# Side chains at the interface of a minibinder and a Eubacterium hydrolase

The starting design is a 94-residue minibinder that lays two helices and a loop against a mostly helical patch of its target, a Eubacterium Cof-type hydrolase from subfamily IIB of the haloacid dehalogenase superfamily. Every structure and outcome here is computed rather than measured.

Target sequence: MGEIKLVALDMDGTTLNSDISLAGQTRQAIQAVMDYGIKIVPCTGRVMDEVPRDILDIPGICHAITSNGAQVTDLKNQKVLYSNTFKREELQEVVEILDHYDLMIEAYIDGGIWTEARCLERIWDYNVKEEYWSMFFKTRHAAPSRDTFIDRILCSPVEKFNIFFRHQKERARLAEQLRQKTEMTVICAAENNLEINNPTANKGDGLKHLCGRLNISGDEVMAIGDSNNDIEMLKYAGLAVAMGNGGERVKQVSDYVTTTNDDGGVALALDRFILKRPS

Starting binder: MSDDDEDSEYGISEAEMLELQELMAKAERGELDPEELERFLYRLAREMYRRNPNLPPKARKFFLILIKFSFGEEIAERFSRLLDEFQREFGGRR

Here is the predicted structure of the unmutated complex.
Amino acid sequence: MGEIKLVALDMDGTTLNSDISLAGQTRQAIQAVMDYGIKIVPCTGRVMDEVPRDILDIPGICHAITSNGAQVTDLKNQKVLYSNTFKREELQEVVEILDHYDLMIEAYIDGGIWTEARCLERIWDYNVKEEYWSMFFKTRHAAPSRDTFIDRILCSPVEKFNIFFRHQKERARLAEQLRQKTEMTVICAAENNLEINNPTANKGDGLKHLCGRLNISGDEVMAIGDSNNDIEMLKYAGLAVAMGNGGERVKQVSDYVTTTNDDGGVALALDRFILKRPS
Amino acid sequence: MSDDDEDSEYGISEAEMLELQELMAKAERGELDPEELERFLYRLAREMYRRNPNLPPKARKFFLILIKFSFGEEIAERFSRLLDEFQREFGGRR
């Protein structure tokens, strides 16, 4: 293992507390690591427009890996360095299957989220909770018709799909169809949604490509994560750290288990392996 | 006239949706012109019931929630009264 030059940080369940806040102790540790000349890179399943400004506005954060590795961005120059989005043939497969269902389809395109205006205006029919309606309406790009929406999908670098159901009982059937008929990665992240990811897009893939552009090898990388979408990133890194709140599989692929996200686990790991400050 | 659906069955055109989103963004930035908002809400309430005199109660609730969370309770109450007015105007054939 070489000296650490880059730390890849998962956001939800890792760098962020359970209430989605960034603890001052964690922010201070991140800054101290960057003061040593080590890069800190957020590495998240979120689309760019949903990454908290508390993270992106930390001085010295220059890169982000978003949409589970489907997009890698140079934040200073506002430039996409790498993308691993759906191929047109894959989009056609997904759309053809989805077309048999009454769904609110969300497509992650160019750091934003696109959906049909019809679905957004009838969001209550798609089992989206009332507390999210205003946020959805404020942040989603609304295509005026299904035909326009499908054309947008087929002609765009789609990073990820998120699906809400008119008829919630159909979720299991759709998930099974997608797994049987496509190579897509299908995730039920909440009780009421279904996510569709490009099978080659993962945090490890995004991290590998960023490191290649920065001339940093995997054995010079520390990664910290908590969930199954972090496993490829953790396996790529020369030093893998699992959060105390992480799953057993995540802990098994890691070199060290830190405390939980709510107990300063990121700060503890950074102190232990980089800053070498006993606490 | 469009060939199929110039407006959604539940109420607002693409142009109205974009304008509402812009007003919500202005409110977050502290740049909202109250007179601009009031003219838009009047027009929106009128068009929602003109297009669909039998507007579903959940559609009404949805827009009231949007207005309340973006512009506050007082504005939402005024919008609710406009919705009542236009419901009576266009829905009086019940």
């Amino acid at each position: 293992m070489g000296e650490i030059k880059l730390v890849a940080l998962d956001m939800d369940g890792t760098t962020l507390n359970s209430d989605i806040s960034l603890a001052g102790q964690t922010r201070q540790a991140i800054q101290a690591v960057m003061d040593y000349g080590i890069k800190i890179v957020p590495c998240t399943g979120r689309v760019m427009d949903e990454v908290p400004r508390d993270i992106l506005d930390i001085p010295g954060i220059c890169h982000a890996i978003t949409s589970n590795g489907a997009q890698v961005t140079d934040l200073k120059n506002q430039k996409v360095l790498y993308s691993n989005t759906f191929k047109r043939e894959e989009l056609q497969e997904v759309v053809e299957i989805l077309d048999h269902y009454d769904l609110m389809i969300e497509a992650y395109i160019d750091g934003g989220i696109w959906t049909e205006a019809r679905c957004l205006e009838r969001i209550w029919d798609y089992n989206v909770k009332e507390e999210y309606w205003s946020m959805f309406f404020k942040t989603r790009h609304a295509a005026p018709s299904r035909d326009t929406f499908i054309d947008r999908i087929l002609c765009s670098p789609v990073e990820k799909f998120n699906i809400f159901f008119r008829h919630q009982k159909e979720r299991a059937r759709l998930a099974e169809q997608l797994r049987q008929k496509t190579e897509m990665t299908v995730i039920c992240a909440a009780e009421n949604n279904l996510e569709i990811n490009n099978p080659t897009a993962n945090k490890g893939d995004g991290l590998k490509h960023l490191c290649g552009r920065l001339n940093i090898s995997g054995d010079e990388v520390m990664a910290i994560g908590d969930s199954n979408n972090d496993i490829e990133m953790l396996k790529y890194a020369g030093l893998a750290v699992a959060m105390g709140n992480g799953g057993e599989r995540v802990k098994q692929v890691s070199d060290y288990v830190t405390t939980t996200n709510d107990d300063g686990g990121v700060a503890l790991a950074l102190d232990r392996f980089i800053l070498k400050r006993p606490s | 006239m469009s060939d199929d659906d110039e407006d959604s069955e539940y109420g607002i055109s693409e142009a109205e949706m974009l304008e509402l989103q812009e007003l919500m963004a202005k409110a977050e930035r502290g740049e909202l012109d109250p007179e601009e908002l009031e003219r838009f809400l009047y027009r929106l309430a009128r068009e929602m019931y003109r297009r669909n005199p039998n507007l579903p109660p959940k559609a009404r609730k949805f827009f009231l929630i949007l207005i309340k969370f973006s512009f506050g309770e007082e504005i939402a109450e005024r919008f609710s009264r406009l919705l009542d007015e236009f419901q009576r105007e266009f829905g009086g054939r019940r």

The binder's helix 2 gathers M17, L20, Q21 and M24 around target F137, while helix 4 covers target W124, W133 and S134. Two salt bridges join the chains, from binder E28 to target K138 and from binder K61 to target E130. Each round edits the baseline, the best design so far.

## Round 1: L66R

True or false: L66R would boost the binder's affinity for the target. False; predicted affinity goes down.

Binder L66, on helix 4, rests against target S134 and F137. The arginine variant cannot be placed reliably, so its contacts are unknown, but a charged group plausibly suits this partly greasy spot poorly. Leucine stays.

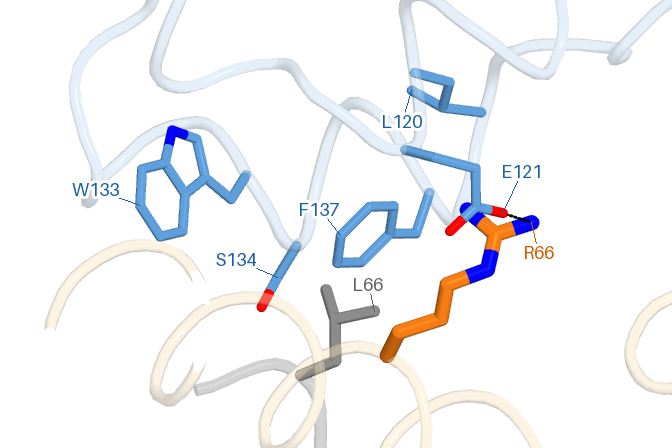
L66R near target L120, E121, W133, S134 and F137, with the old side chain gray, the new one orange and target residues blue. Only one of the repeated predictions is pictured each time, with dashes for its possible hydrogen bonds; a bond that most other predictions lack is treated as absent in the text.

## Round 2: E28S

Suppose someone swaps in E28S. Would that be an upgrade for binding? No, the prediction is more of a wash.

On helix 2, serine gives up the salt bridge to target K138 and finds no lasting replacement. That charge pair apparently adds little, perhaps because water competes for both partners. The baseline is unchanged.

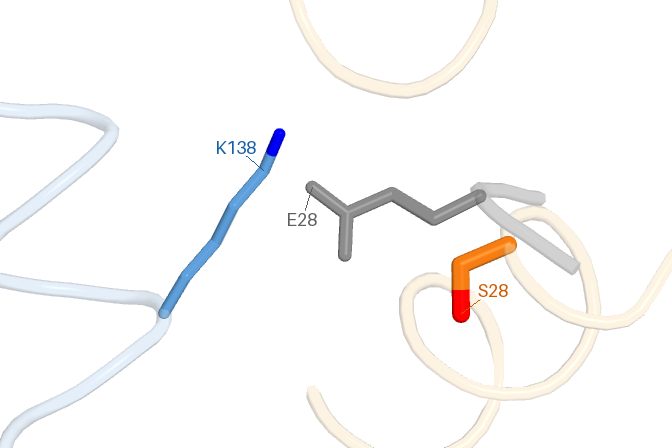
E28S beside target K138.

## Round 3: F62Y

Would the F62Y variant bind less well than the baseline? No, it is predicted to bind far better.

Binder F62, on helix 4, sits among target I123, W124, W133 and F137. Tyrosine keeps the first three, adds target L120 and E121, and hydrogen-bonds to the L120 backbone. A ring tipped with a hydroxyl can serve both a nonpolar pocket and a backbone group, which may explain the gain in this design. F62Y is carried forward.

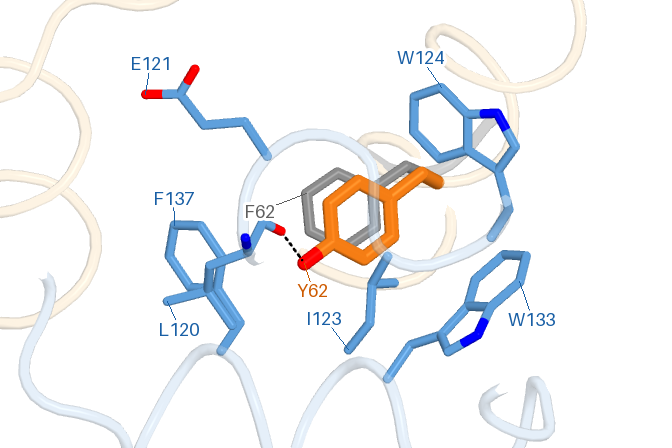
F62Y among target L120, E121, I123, W124, W133 and F137.

## Round 4: E14D

True or false: E14D would raise affinity. False; computed affinity stays level.

Binder E14, on helix 2, leans on target P144. The shorter aspartate instead lies near target E121, a like charge. Elsewhere, binder M17 gains contact with target A142, and binder K61 settles against target E130, possibly offsetting any repulsion. The edit is dropped.

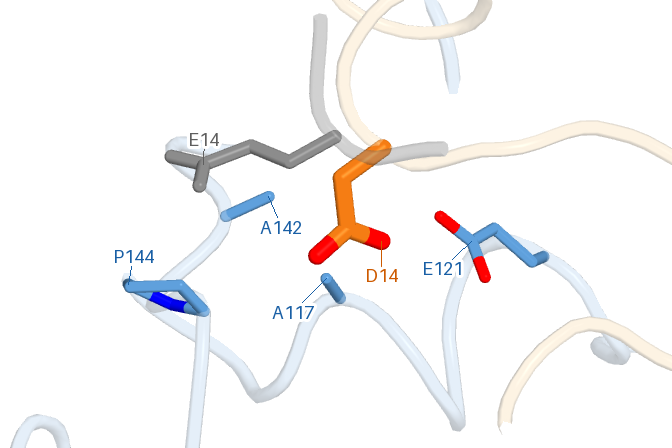
E14D with target A117, E121, A142 and P144.

## Round 5: Q21W

Suppose we put in Q21W. Is that an upgrade? No, it is a large predicted downgrade.

From helix 2, binder Q21 lies against target F137 and hydrogen-bonds to the backbone of both F137 and R140. The tryptophan variant has no trustworthy modelled position. A likely reason is that a bulky ring cannot reproduce the slim amide's bonding. Glutamine stays.

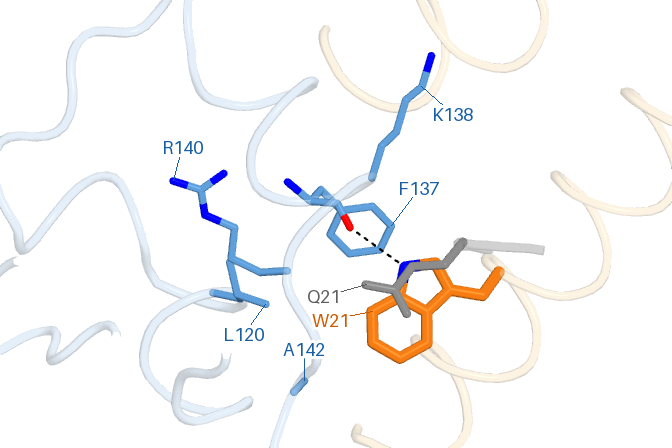
Q21W near target L120, F137, K138, R140 and A142.

## Round 6: K61G

Would K61G bind less well than the baseline? Yes, far less well in the prediction.

Glycine removes the side chain that pairs with target E130, and how the variant sits is uncertain. Glycine also tends to loosen helices, so the cost may reflect a less stable helix 4 as well as a lost contact. The baseline keeps K61.

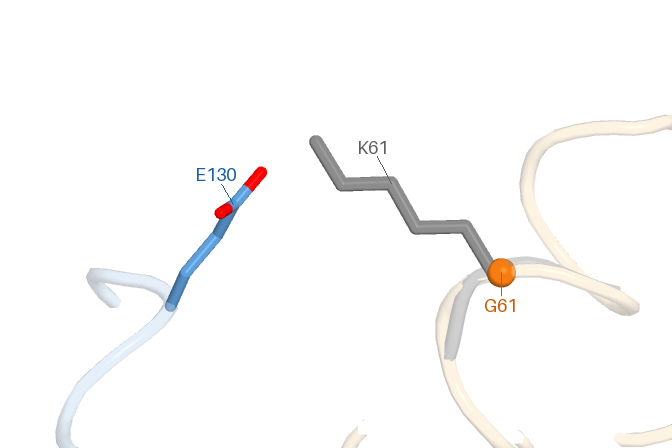
K61G, laid onto the earlier design's pose, beside target E130.

## Round 7: S70G

True or false: S70G would strengthen binding. False; modelled affinity holds steady.

Binder S70 only grazes target S134, and glycine makes no consistent contact. Target K138 trades binder M24 for binder F69 as a neighbor. Helix 4 seems to tolerate glycine here, where the side chain does little at the interface. The edit is not kept.

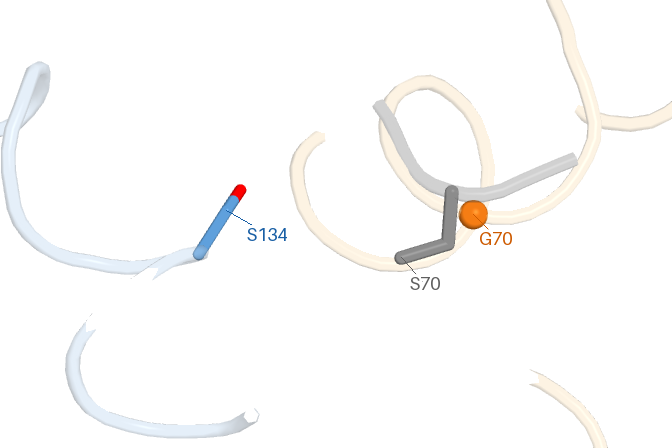
S70G beside target S134.

## Round 8: K61Q

Suppose the edit is K61Q. Would binding improve? No, it is expected to come out about even.

The salt bridge to target E130 becomes a hydrogen bond. Set beside the glycine result, this suggests that binder position 61 can do without a charge if a helix-friendly polar side chain still reaches its partner. Lysine remains.

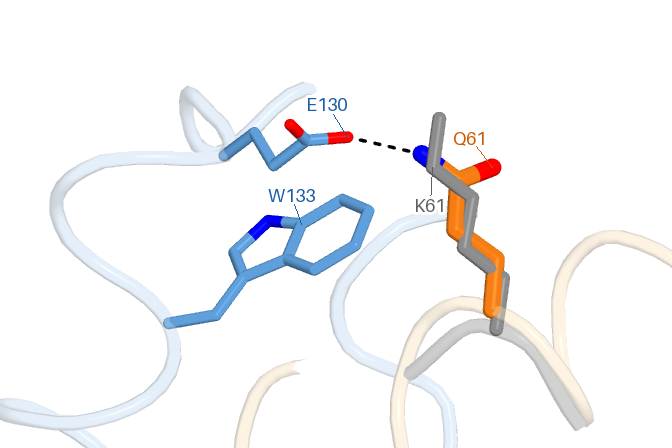
K61Q with target E130 and W133.

## Round 9: K58M

Would the K58M variant hold the target less well than the baseline? No, it is predicted to bind better.

Both residues lie against target W124 from helix 4, so the contacts alone do not explain the gain. Methionine may cover the aromatic ring more comfortably because it has no charge to keep hydrated. K58M joins the baseline.

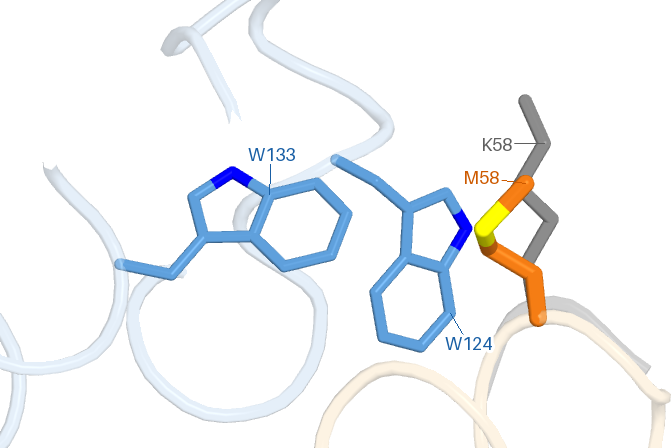
K58M with target W124 and W133.

## Round 10: E14Y

True or false: E14Y would boost affinity. True, predicted affinity goes up.

Where glutamate touches only target P144, tyrosine spreads across target A117, A142 and P144 and hydrogen-bonds to the A142 backbone. These small nonpolar residues probably suit a ring better than either acid tried here. Binder Y10 also gains a hydrogen bond to target D125, and binder I65 meets target E130. E14Y is carried forward.

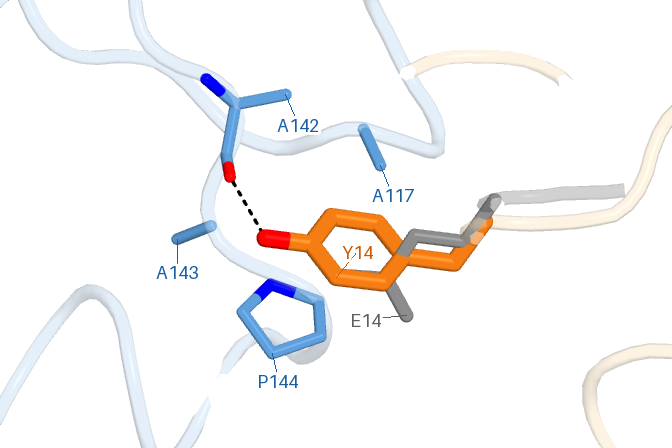
E14Y with target A117, A142, A143 and P144.

## Round 11: E28D

Suppose someone makes E28D. An upgrade? No, computed binding is much the same.

Aspartate preserves the salt bridge to target K138, while binder Y10 loses its contacts with target W124 and D125. As with serine, binder position 28 appears undemanding. The baseline keeps glutamate.

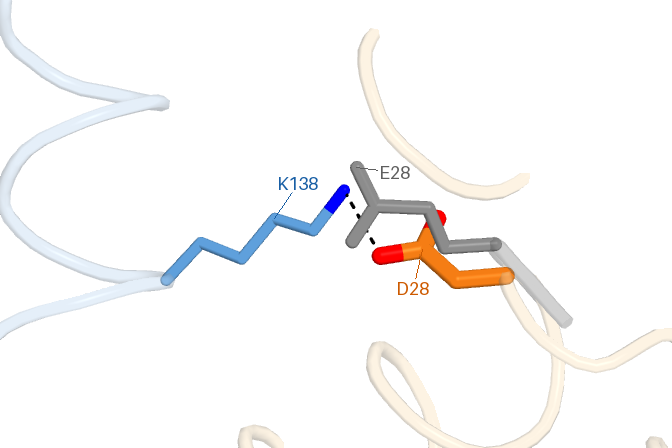
E28D beside target K138.

## Round 12: L66R

Would L66R, made on the present baseline, bind less well? Yes, the model has it binding far less well.

Leucine now touches target W133, S134 and F137. Arginine keeps only F137 and forms a salt bridge with target E121. Binder M17 and L20 lose their hold on target F137, and binder Y10 loses its bond to target D125.

New contacts appear, from the binder's D7 backbone to target R122 and from binder F69 to target F137 and K138, but the disturbed nonpolar packing seems to outweigh them. Leucine stays.

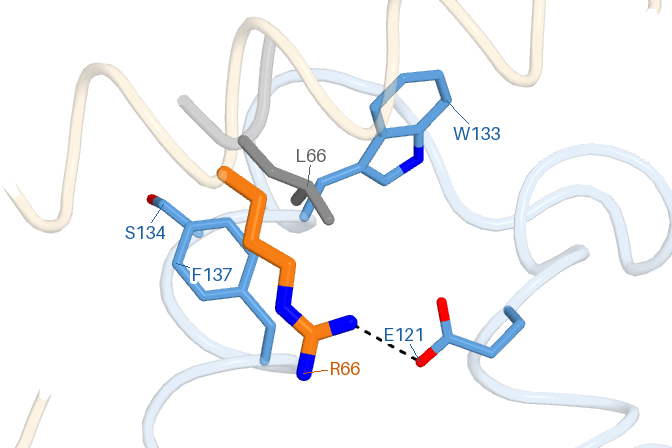
L66R with target E121, W133, S134 and F137.

## Round 13: Y62L

True or false: Y62L would increase affinity. False; predicted affinity stays level.

Leucine still meets target E121, I123, W124 and W133, but gives up F137 and the bond to the L120 backbone. Binder F63 picks up target F137, perhaps compensating, while binder Y10 loses its bond to target D125. Tyrosine remains.

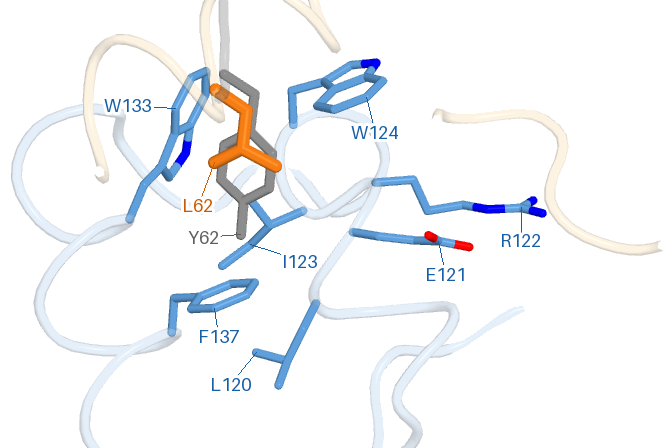
Y62L among target L120, E121, R122, I123, W124, W133 and F137.

## Round 14: Y62F

Suppose we restore phenylalanine with Y62F. Would that be an upgrade? No, the prediction is a wash.

The ring keeps the same neighbors and loses only the hydrogen bond to target L120. That bond therefore looks dispensable here, despite the large gain in round 3. The edits since made at binder positions 14 and 58 may lessen its importance, but the contacts do not settle the matter. The baseline keeps Y62.

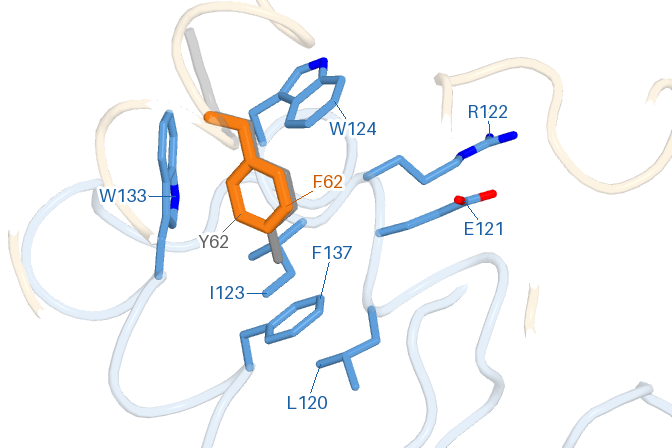
Y62F among target L120, E121, R122, I123, W124, W133 and F137.

## What this target wants

The best design carries E14Y, K58M and F62Y. It is predicted to bind far better than the start, with a confidently modelled interface.

Final binder: MSDDDEDSEYGISYAEMLELQELMAKAERGELDPEELERFLYRLAREMYRRNPNLPPMARKYFLILIKFSFGEEIAERFSRLLDEFQREFGGRR

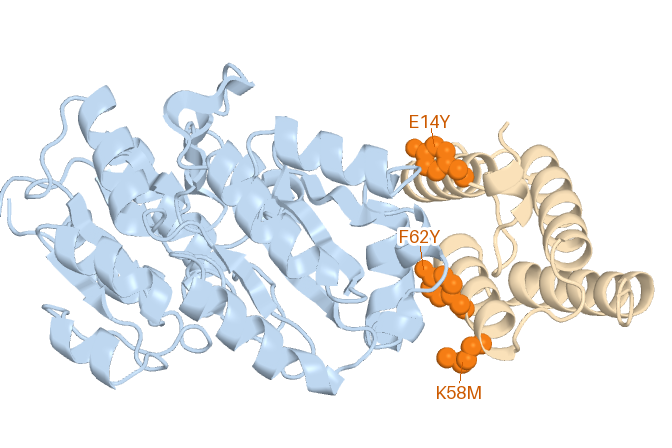
The final complex, with the target pale blue, the binder pale orange and side chains that differ from the start as orange spheres.

The predictions favor nonpolar cover over target W124, W133 and F137: methionine at binder position 58, leucine at 66, and a sizable hydrophobic residue at 62. Tyrosine helps greatly at 62 early on, though phenylalanine and leucine roughly match it in the final setting.

They also favor side chains that reach the target's backbone, as binder Y14 and Q21 do, and lysine or glutamine at binder position 61 to meet target E130. Binder positions 28 and 70 are indifferent to the edits tried.

The predictions argue against arginine at 66, even when it gains a salt bridge, and against tryptophan at 21 or glycine at 61.